Interviewer: What is the target, and where does the binder sit?

Designer: It is a DUF4351 domain-containing protein from Lysinibacillus sp. FSL H8-0500. An antibody Fv is modelled against its helices and a short loop. All structures and binding changes here are computed predictions, not laboratory measurements.

Interviewer: The target sequence is: MSLVDRWRQEGLEEGLLKGLEKGREEGKAEGLAETTILLLTQKFGTVPLDMKEHITKMDAASLKILFINIFNFTKIEEVKYYLK

The starting antibody is: VH: QVQLQESGPGLVKPSETLSLTCTVSGGSSIGRLYSWGWIRQPPGKGLEWIGSIFVGEFTDYNPSLKSRVTISVDTSKNQFSLKMNSMTAADTAVYYCARRGIYIDSSTGTPSFTGFDYWGQGTLVTVSS VL: QSALTQPPSVSGAPGQRVAISCTGSSADSEISYEFHWYQQLPRTAPKLLIYGNGNRASGVPDRFSGSQSGTSASLVITGLQPEDEADYFCQSFDPILGAQVFGTGTKVTVL

Modelled complex:
Amino acid sequence: MSLVDRWRQEGLEEGLLKGLEKGREEGKAEGLAETTILLLTQKFGTVPLDMKEHITKMDAASLKILFINIFNFTKIEEVKYYLK
Amino acid sequence: QVQLQESGPGLVKPSETLSLTCTVSGGSSIGRLYSWGWIRQPPGKGLEWIGSIFVGEFTDYNPSLKSRVTISVDTSKNQFSLKMNSMTAADTAVYYCARRGIYIDSSTGTPSFTGFDYWGQGTLVTVSS
Amino acid sequence: QSALTQPPSVSGAPGQRVAISCTGSSADSEISYEFHWYQQLPRTAPKLLIYGNGNRASGVPDRFSGSQSGTSASLVITGLQPEDEADYFCQSFDPILGAQVFGTGTKVTVL
């Protein structure tokens, strides 16, 4: 792992941990939905508008399952199996 | 260097609950950006993922086992645990705990899980009447 | 249910090349897999060799390499050595099942 790659990973860890803490403080579903959409956008570029709208309406339990699986997905289309 | 060690009973009676603990040492914290998992291997057979806990908070389970599995964490002891209800002979296996990290794909700059990079030595659990 | 199918065994003489295939059963064109590979010596835990389709884990010799396309992958061992005799497993996430799935395993024999 290069020094640049290490710095990118450390920044990701800090940002994710801060985003999860913010979600706990502001309301679990709202904060987790925001973080989920940001990560999907960073990973895949554009996230379809209807997908974003669905994610913002999901409850916290469903969002947690979607969130942990972002790092497992290889294509944005795979998110559809986790929209409930 | 990171080390994982399983502990728990090696013999469980049918219908009882298996309880295993994984102790993590060597500088890796359960609450950091890692996924901590349980995987089992019946003697002479392949590997089956049981479930994982991510950043000490989010659990995810193999759907085939979800109804009888619980994974929990004790951050003060840097441990995570597996409880599996209603054990049968088919559950006899070596049980491993293991870790996954996050890596950044150099071509896309996107985060993804690694494979399981650190494993415990495994503990045989026999379910016998 | 989604199995990652591997040949039960492959063999080679020292110094030769062997390849191990890993094939997912999904036909859905909207799914692709990210493959990881493990070596398991007798009576030991698996050891990560390759992650994210082609990245070698720390300390893994460059004679091990991985590649993949869609729902299939290959682990290649060049310059085969006696200590490479082991079981090898692929692993990937199946988004339909919602599970981590391991391959059926391949025994490598060094002749």

Designer: Numbering is sequential along each chain. H: and L: mark the heavy and light chains; unprefixed residues are the target's. Each variant builds on the incumbent, the best design so far.

Interviewer: In CDR-L1, L:Tyr33 grazes Thr74. Does L:tyrosine 33 to arginine weaken or strengthen the association?

Designer: Neither, in the prediction, so the incumbent stays. Arginine also only grazes Thr74, suggesting a peripheral position. L:Glu34 gains packing on Thr74, while neighbors lose contacts with Glu77 and Glu78.

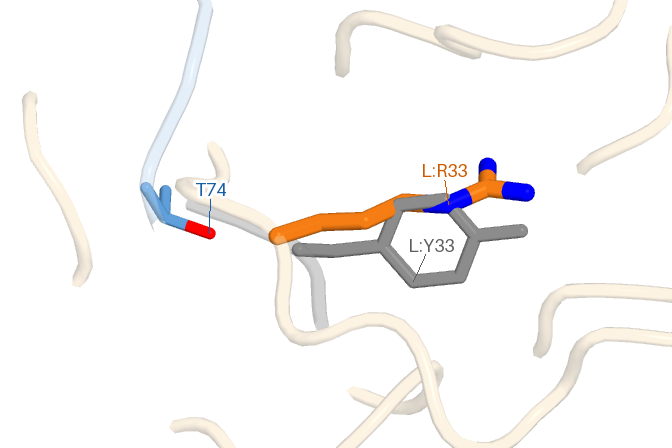
L:tyrosine 33 to arginine beside Thr74, with the old side chain gray, the new one orange and the target blue. Throughout, dashed lines are the polar contacts of just the one model drawn; a bond that most other predictions lack is treated as absent in the text.

Interviewer: H:Gly56 in CDR-H2 has no steady contact, and L:Ile31 brushes Lys75, Glu78 and Tyr81. Would H:glycine 56 to phenylalanine with L:isoleucine 31 to valine bind better or worse than the incumbent?

Designer: Better, as modelled, and both carry forward. H:Phe56 lies against Leu17, Leu20, Glu21 and Arg24, while L:Val31 skims Glu78 and Tyr81. The H:Glu57 salt bridge to Arg24 and the H:Ile102 backbone hydrogen bond to Gln9 disappear. Covering leucines with a ring plausibly outweighs those losses, though neither edit is isolated.

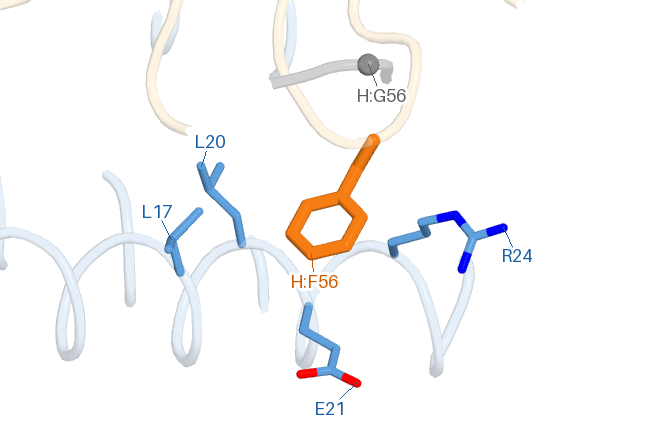
H:glycine 56 to phenylalanine near Leu17, Leu20, Glu21 and Arg24, with the old binder overlaid on the new pose.

Interviewer: H:Phe58 rests on Leu20, Leu32, Lys64 and Phe67. Is the interaction likely to be reinforced by H:phenylalanine 58 to isoleucine?

Designer: No, it is predicted to stay as is, so phenylalanine remains. Isoleucine meets Lys64 and Ile68; a smaller hydrophobic group apparently suffices.

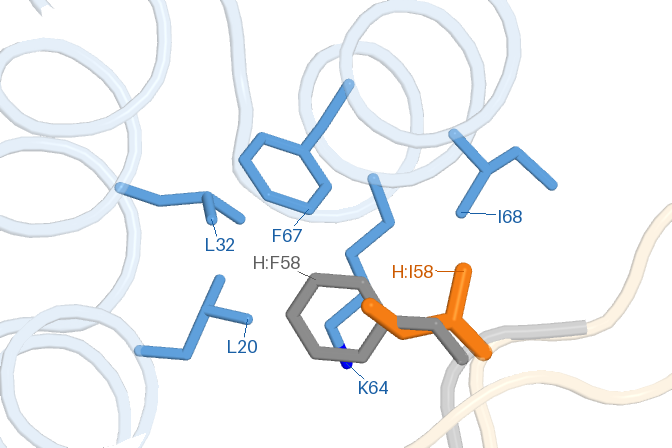
H:phenylalanine 58 to isoleucine among Leu20, Leu32, Lys64, Phe67 and Ile68.

Interviewer: H:Arg32 in CDR-H1 forms a salt bridge with Glu13. Would H:arginine 32 to serine bind better or worse?

Designer: About the same, by prediction, and arginine stays. Serine hardly reaches Glu13, so the bridge probably adds little, as is common where water competes for charges.

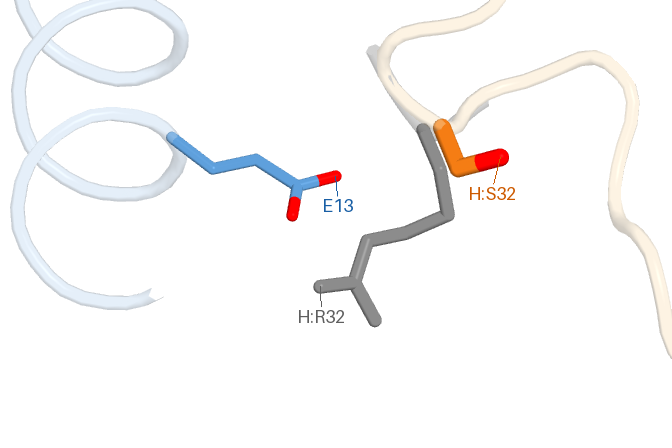
H:arginine 32 to serine beside Glu13.

Interviewer: L:Ser32 hydrogen-bonds to Thr74 and makes backbone hydrogen bonds with Thr74 and Glu78. Assess whether L:serine 32 to glycine is likely to gain or lose affinity.

Designer: It is expected to gain, and becomes the incumbent. Only the Glu78 backbone bond survives, so the contacts don't explain this. Glycine may let the loop adopt a less strained shape.

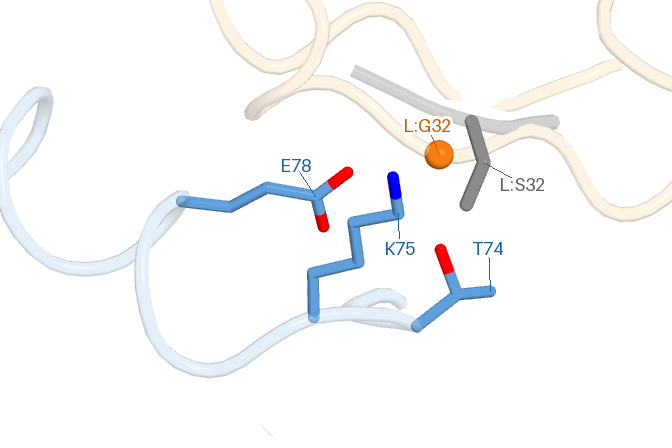
L:serine 32 to glycine near Thr74, Lys75 and Glu78.

Interviewer: L:Asp28 hydrogen-bonds to Tyr81. Does L:aspartate 28 to glutamate weaken or strengthen the association?

Designer: Neither, as computed, so it isn't kept. The longer side chain finds no steady partner, but L:Val31 and L:Pro95 settle against Tyr81, perhaps compensating.

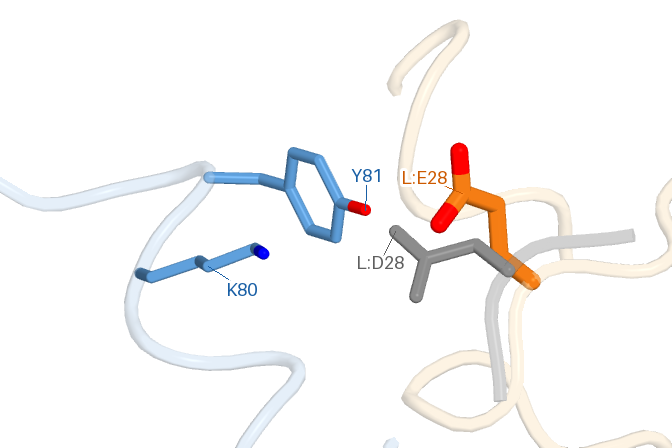
L:aspartate 28 to glutamate near Lys80 and Tyr81.

Interviewer: H:Arg32 now only brushes Glu13. H:Phe113 in CDR-H3 contacts Ile68, Phe71 and Asn72, bonding backbone to backbone with Phe71. Can you tell me whether H:arginine 32 to tryptophan with H:phenylalanine 113 to tyrosine improves or worsens binding?

Designer: It worsens predicted binding, and both are dropped. Tryptophan covers Glu13 and Leu17. Tyrosine keeps the other contacts but loses Ile68, and H:Phe54 loses Phe71. A hydroxyl may suit this hydrophobic patch poorly, though either edit could be responsible.

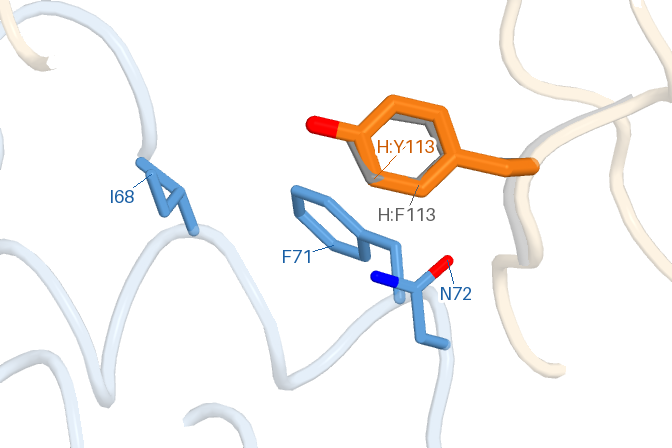
H:phenylalanine 113 to tyrosine beside Ile68, Phe71 and Asn72.

Interviewer: L:Glu30 lies against Glu77 and forms a salt bridge with Lys80, while L:Tyr33 grazes Thr74. Is the interaction likely to be reinforced by L:glutamate 30 to leucine with L:tyrosine 33 to glutamate?

Designer: No, it is predicted to be severely undermined, so the incumbent stands. The variant has no reliable placement from which to read contacts. Removing the Lys80 partner could hurt, as could adding negative charge near an acidic stretch.

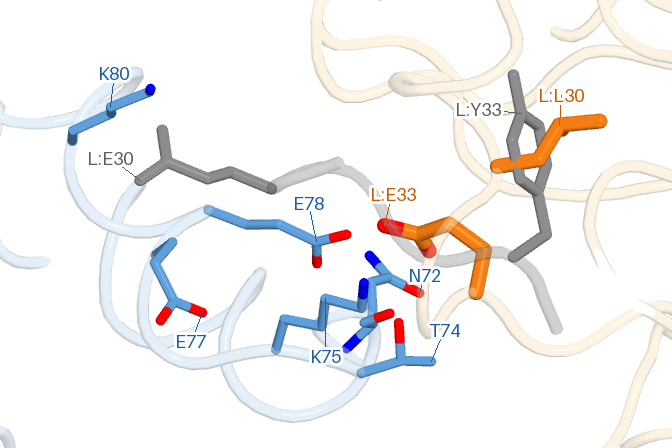
L:glutamate 30 to leucine and L:tyrosine 33 to glutamate, overlaid on the earlier pose near Thr74, Glu77, Glu78 and Lys80.

Interviewer: H:Thr110 in CDR-H3 leans on Lys43. Is H:threonine 110 to alanine likely to gain or lose affinity?

Designer: A gain is predicted, and the edit carries forward. Alanine still meets Lys43, while Gln42 gains a backbone hydrogen bond with H:Gly109 and packing from H:Pro111. The smaller side chain probably lets the loop sit closer.

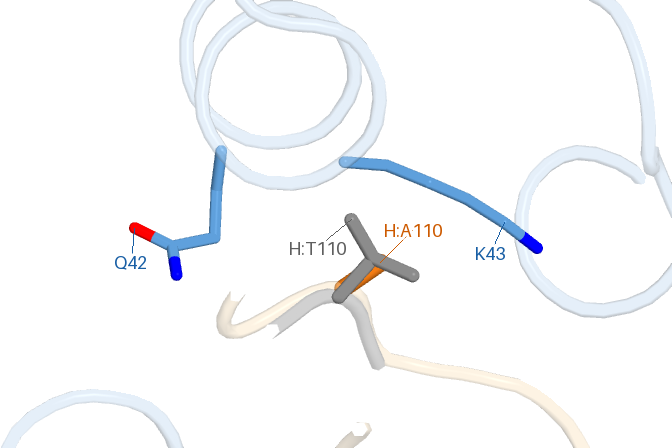
H:threonine 110 to alanine beside Gln42 and Lys43.

Interviewer: H:Ile104 packs against Leu12. Does H:isoleucine 104 to leucine weaken or strengthen the association?

Designer: Neither, as modelled, so isoleucine stays. Leucine reaches Leu3 and Trp7 instead, while H:Pro111 loses Leu12 and H:Arg32 loses the Glu13 bridge it has in this incumbent. It looks like an even trade.

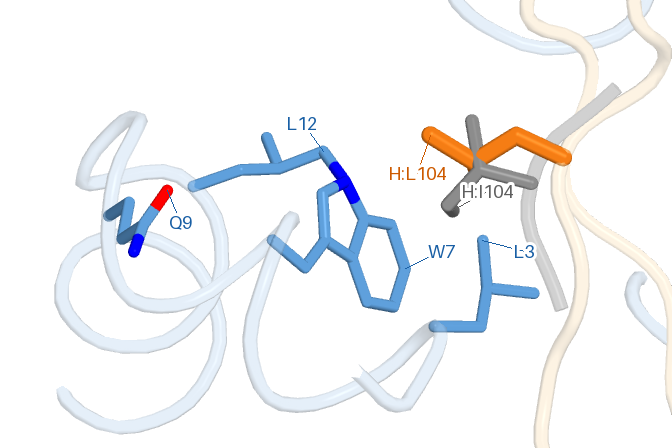
H:isoleucine 104 to leucine near Leu3, Trp7, Gln9 and Leu12.

Interviewer: H:Gly109 has that backbone bond to Gln42. Does H:glycine 109 to lysine improve or worsen binding?

Designer: It worsens computed binding, so glycine stays. Lysine merely skims Gln42, and H:Pro111 loses its packing there too. The close approach may need glycine's backbone freedom.

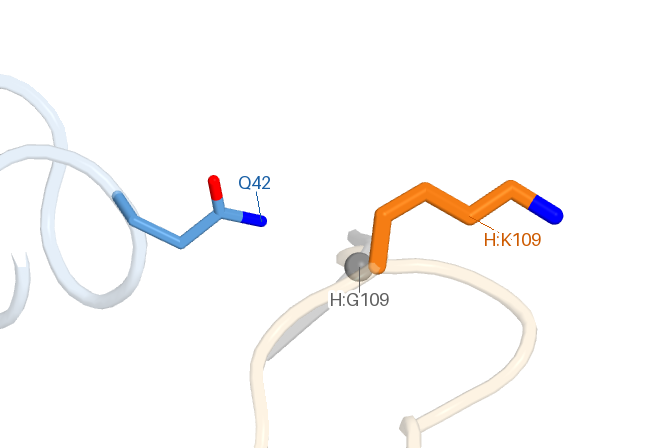
H:glycine 109 to lysine beside Gln42.

Interviewer: H:Ser112 hydrogen-bonds to Lys43. Is the interaction likely to be reinforced by H:serine 112 to glycine?

Designer: No, the prediction has it undermined, and serine remains. Glycine only brushes Lys43 and Phe71. Losing the hydroxyl probably costs more than a new backbone bond between H:Leu33 and Glu13 returns.

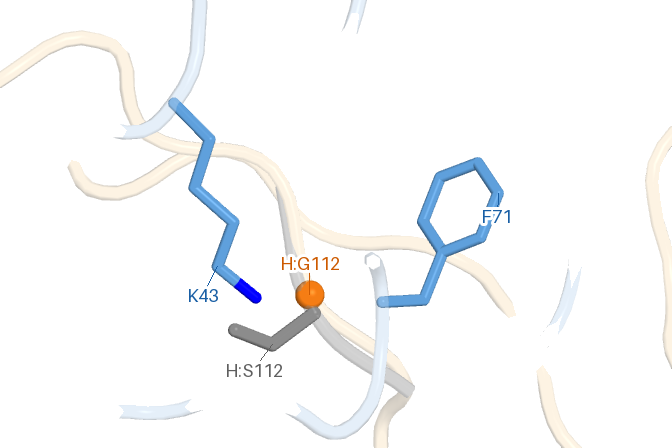
H:serine 112 to glycine near Lys43 and Phe71.

Interviewer: H:Val55 contacts Leu17. H:Pro111 nestles among Leu12, Gln42, Lys43 and Phe71, with a backbone bond to Lys43. Would H:valine 55 to proline with H:proline 111 to valine bind better or worse?

Designer: Worse, by prediction, so neither is kept. H:Pro55 adds Leu20. H:Val111 keeps the backbone bond but stops packing against Gln42 and Lys43, and H:Gly109 loses its Gln42 bond. H:Phe54 loses Phe67, H:Phe58 trades Leu32 for Arg24, and L:Glu30 nears the like-charged Glu77. Proline constrains the backbone, so either edit may reshape its loop.

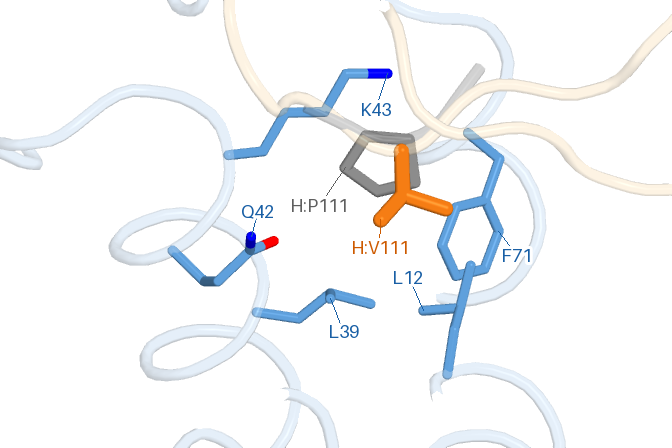
H:proline 111 to valine among Leu12, Leu39, Gln42, Lys43 and Phe71.

Interviewer: H:Phe58 now touches Ile68 alongside its earlier partners, and L:Glu34 grazes Thr74. Assess whether H:phenylalanine 58 to isoleucine with L:glutamate 34 to leucine gains or loses affinity.

Designer: Predicted affinity holds, and so does the incumbent. Isoleucine again meets Lys64 and Ile68, leucine skims Thr74, and H:Phe54 loses Phe67. Both edited positions seem tolerant.

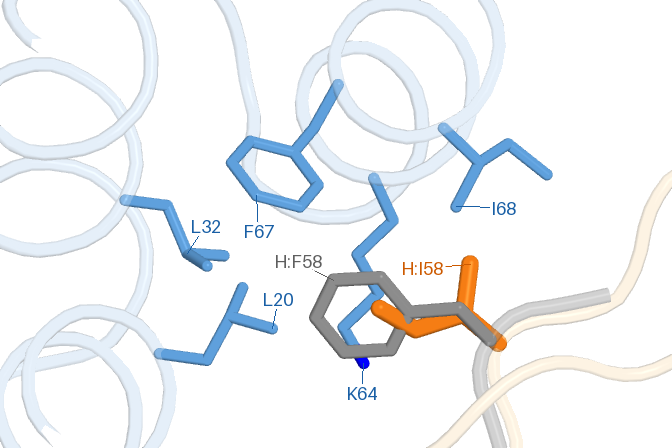
H:phenylalanine 58 to isoleucine near Leu20, Leu32, Lys64, Phe67 and Ile68.

Interviewer: L:Glu30 still meets Glu77 and Lys80, and L:Phe93 in CDR-L3 contacts Asn69, Asn72, Phe73 and Tyr82. Does L:glutamate 30 to aspartate with L:phenylalanine 93 to tryptophan weaken or strengthen the association?

Designer: It weakens the modelled association, and both are dropped. Aspartate keeps the salt bridge and packs against Glu77 and Lys80, but tryptophan loses Phe73 and Tyr82. Elsewhere, H:Ile102 regains its Gln9 bond and L:Val31 settles on Tyr81. The larger ring may fit poorly, though its effect isn't isolated.

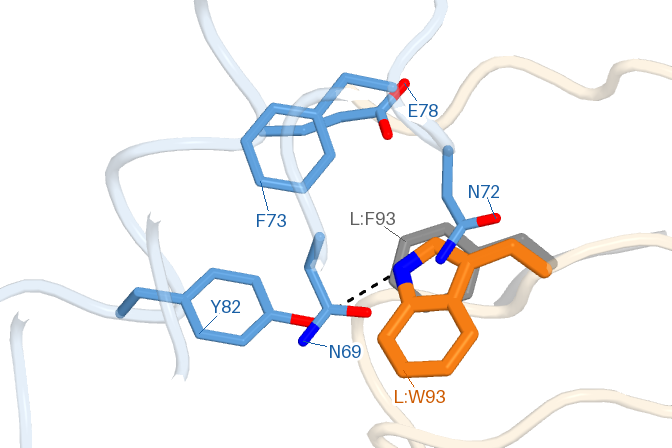
L:phenylalanine 93 to tryptophan among Asn69, Asn72, Phe73, Glu78 and Tyr82.

Interviewer: Which design comes out best?

Designer: The one carrying H:Phe56, H:Ala110, L:Val31 and L:Gly32. It is predicted to bind far better than the start, with a confidently modelled interface: VH: QVQLQESGPGLVKPSETLSLTCTVSGGSSIGRLYSWGWIRQPPGKGLEWIGSIFVFEFTDYNPSLKSRVTISVDTSKNQFSLKMNSMTAADTAVYYCARRGIYIDSSTGAPSFTGFDYWGQGTLVTVSS VL: QSALTQPPSVSGAPGQRVAISCTGSSADSEVGYEFHWYQQLPRTAPKLLIYGNGNRASGVPDRFSGSQSGTSASLVITGLQPEDEADYFCQSFDPILGAQVFGTGTKVTVL

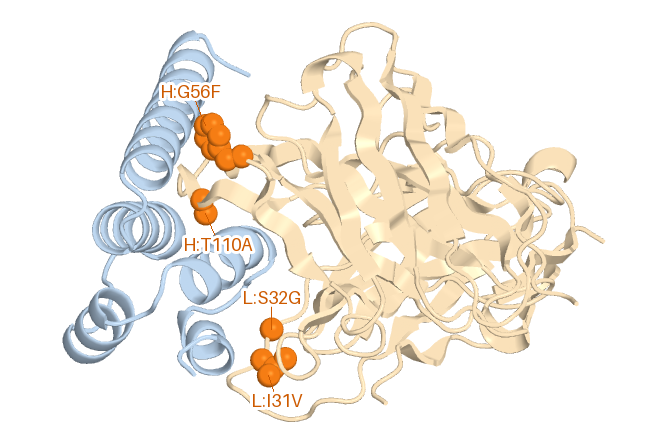
The final complex, target pale blue and binder pale orange, with side chains that differ from the start as orange spheres.

Interviewer: What does this target want from a binder?

Designer: The predictions favor hydrophobic cover on its helices: H:Phe56 over Leu17 and Leu20, H:Phe54 and H:Phe113 around Ile68 and Phe71, and L:Phe93 against Phe73 and Tyr82. They favor a compact CDR-H3 beside Gln42 and Lys43, with small H:Gly109 and H:Ala110, the H:Pro111 ring and the H:Ser112 hydroxyl. In CDR-L1 they favor L:Gly32, and possibly an acid facing Lys80. H:Arg32, H:Phe58 and H:Ile104 tolerate some substitution.

They argue against lysine replacing H:Gly109 or glycine replacing H:Ser112. Less certainly, since those edits come in pairs, they discourage enlarging H:Phe113 or L:Phe93, adding or removing loop prolines, and removing the L:Glu30 charge while putting an acid in place of L:Tyr33.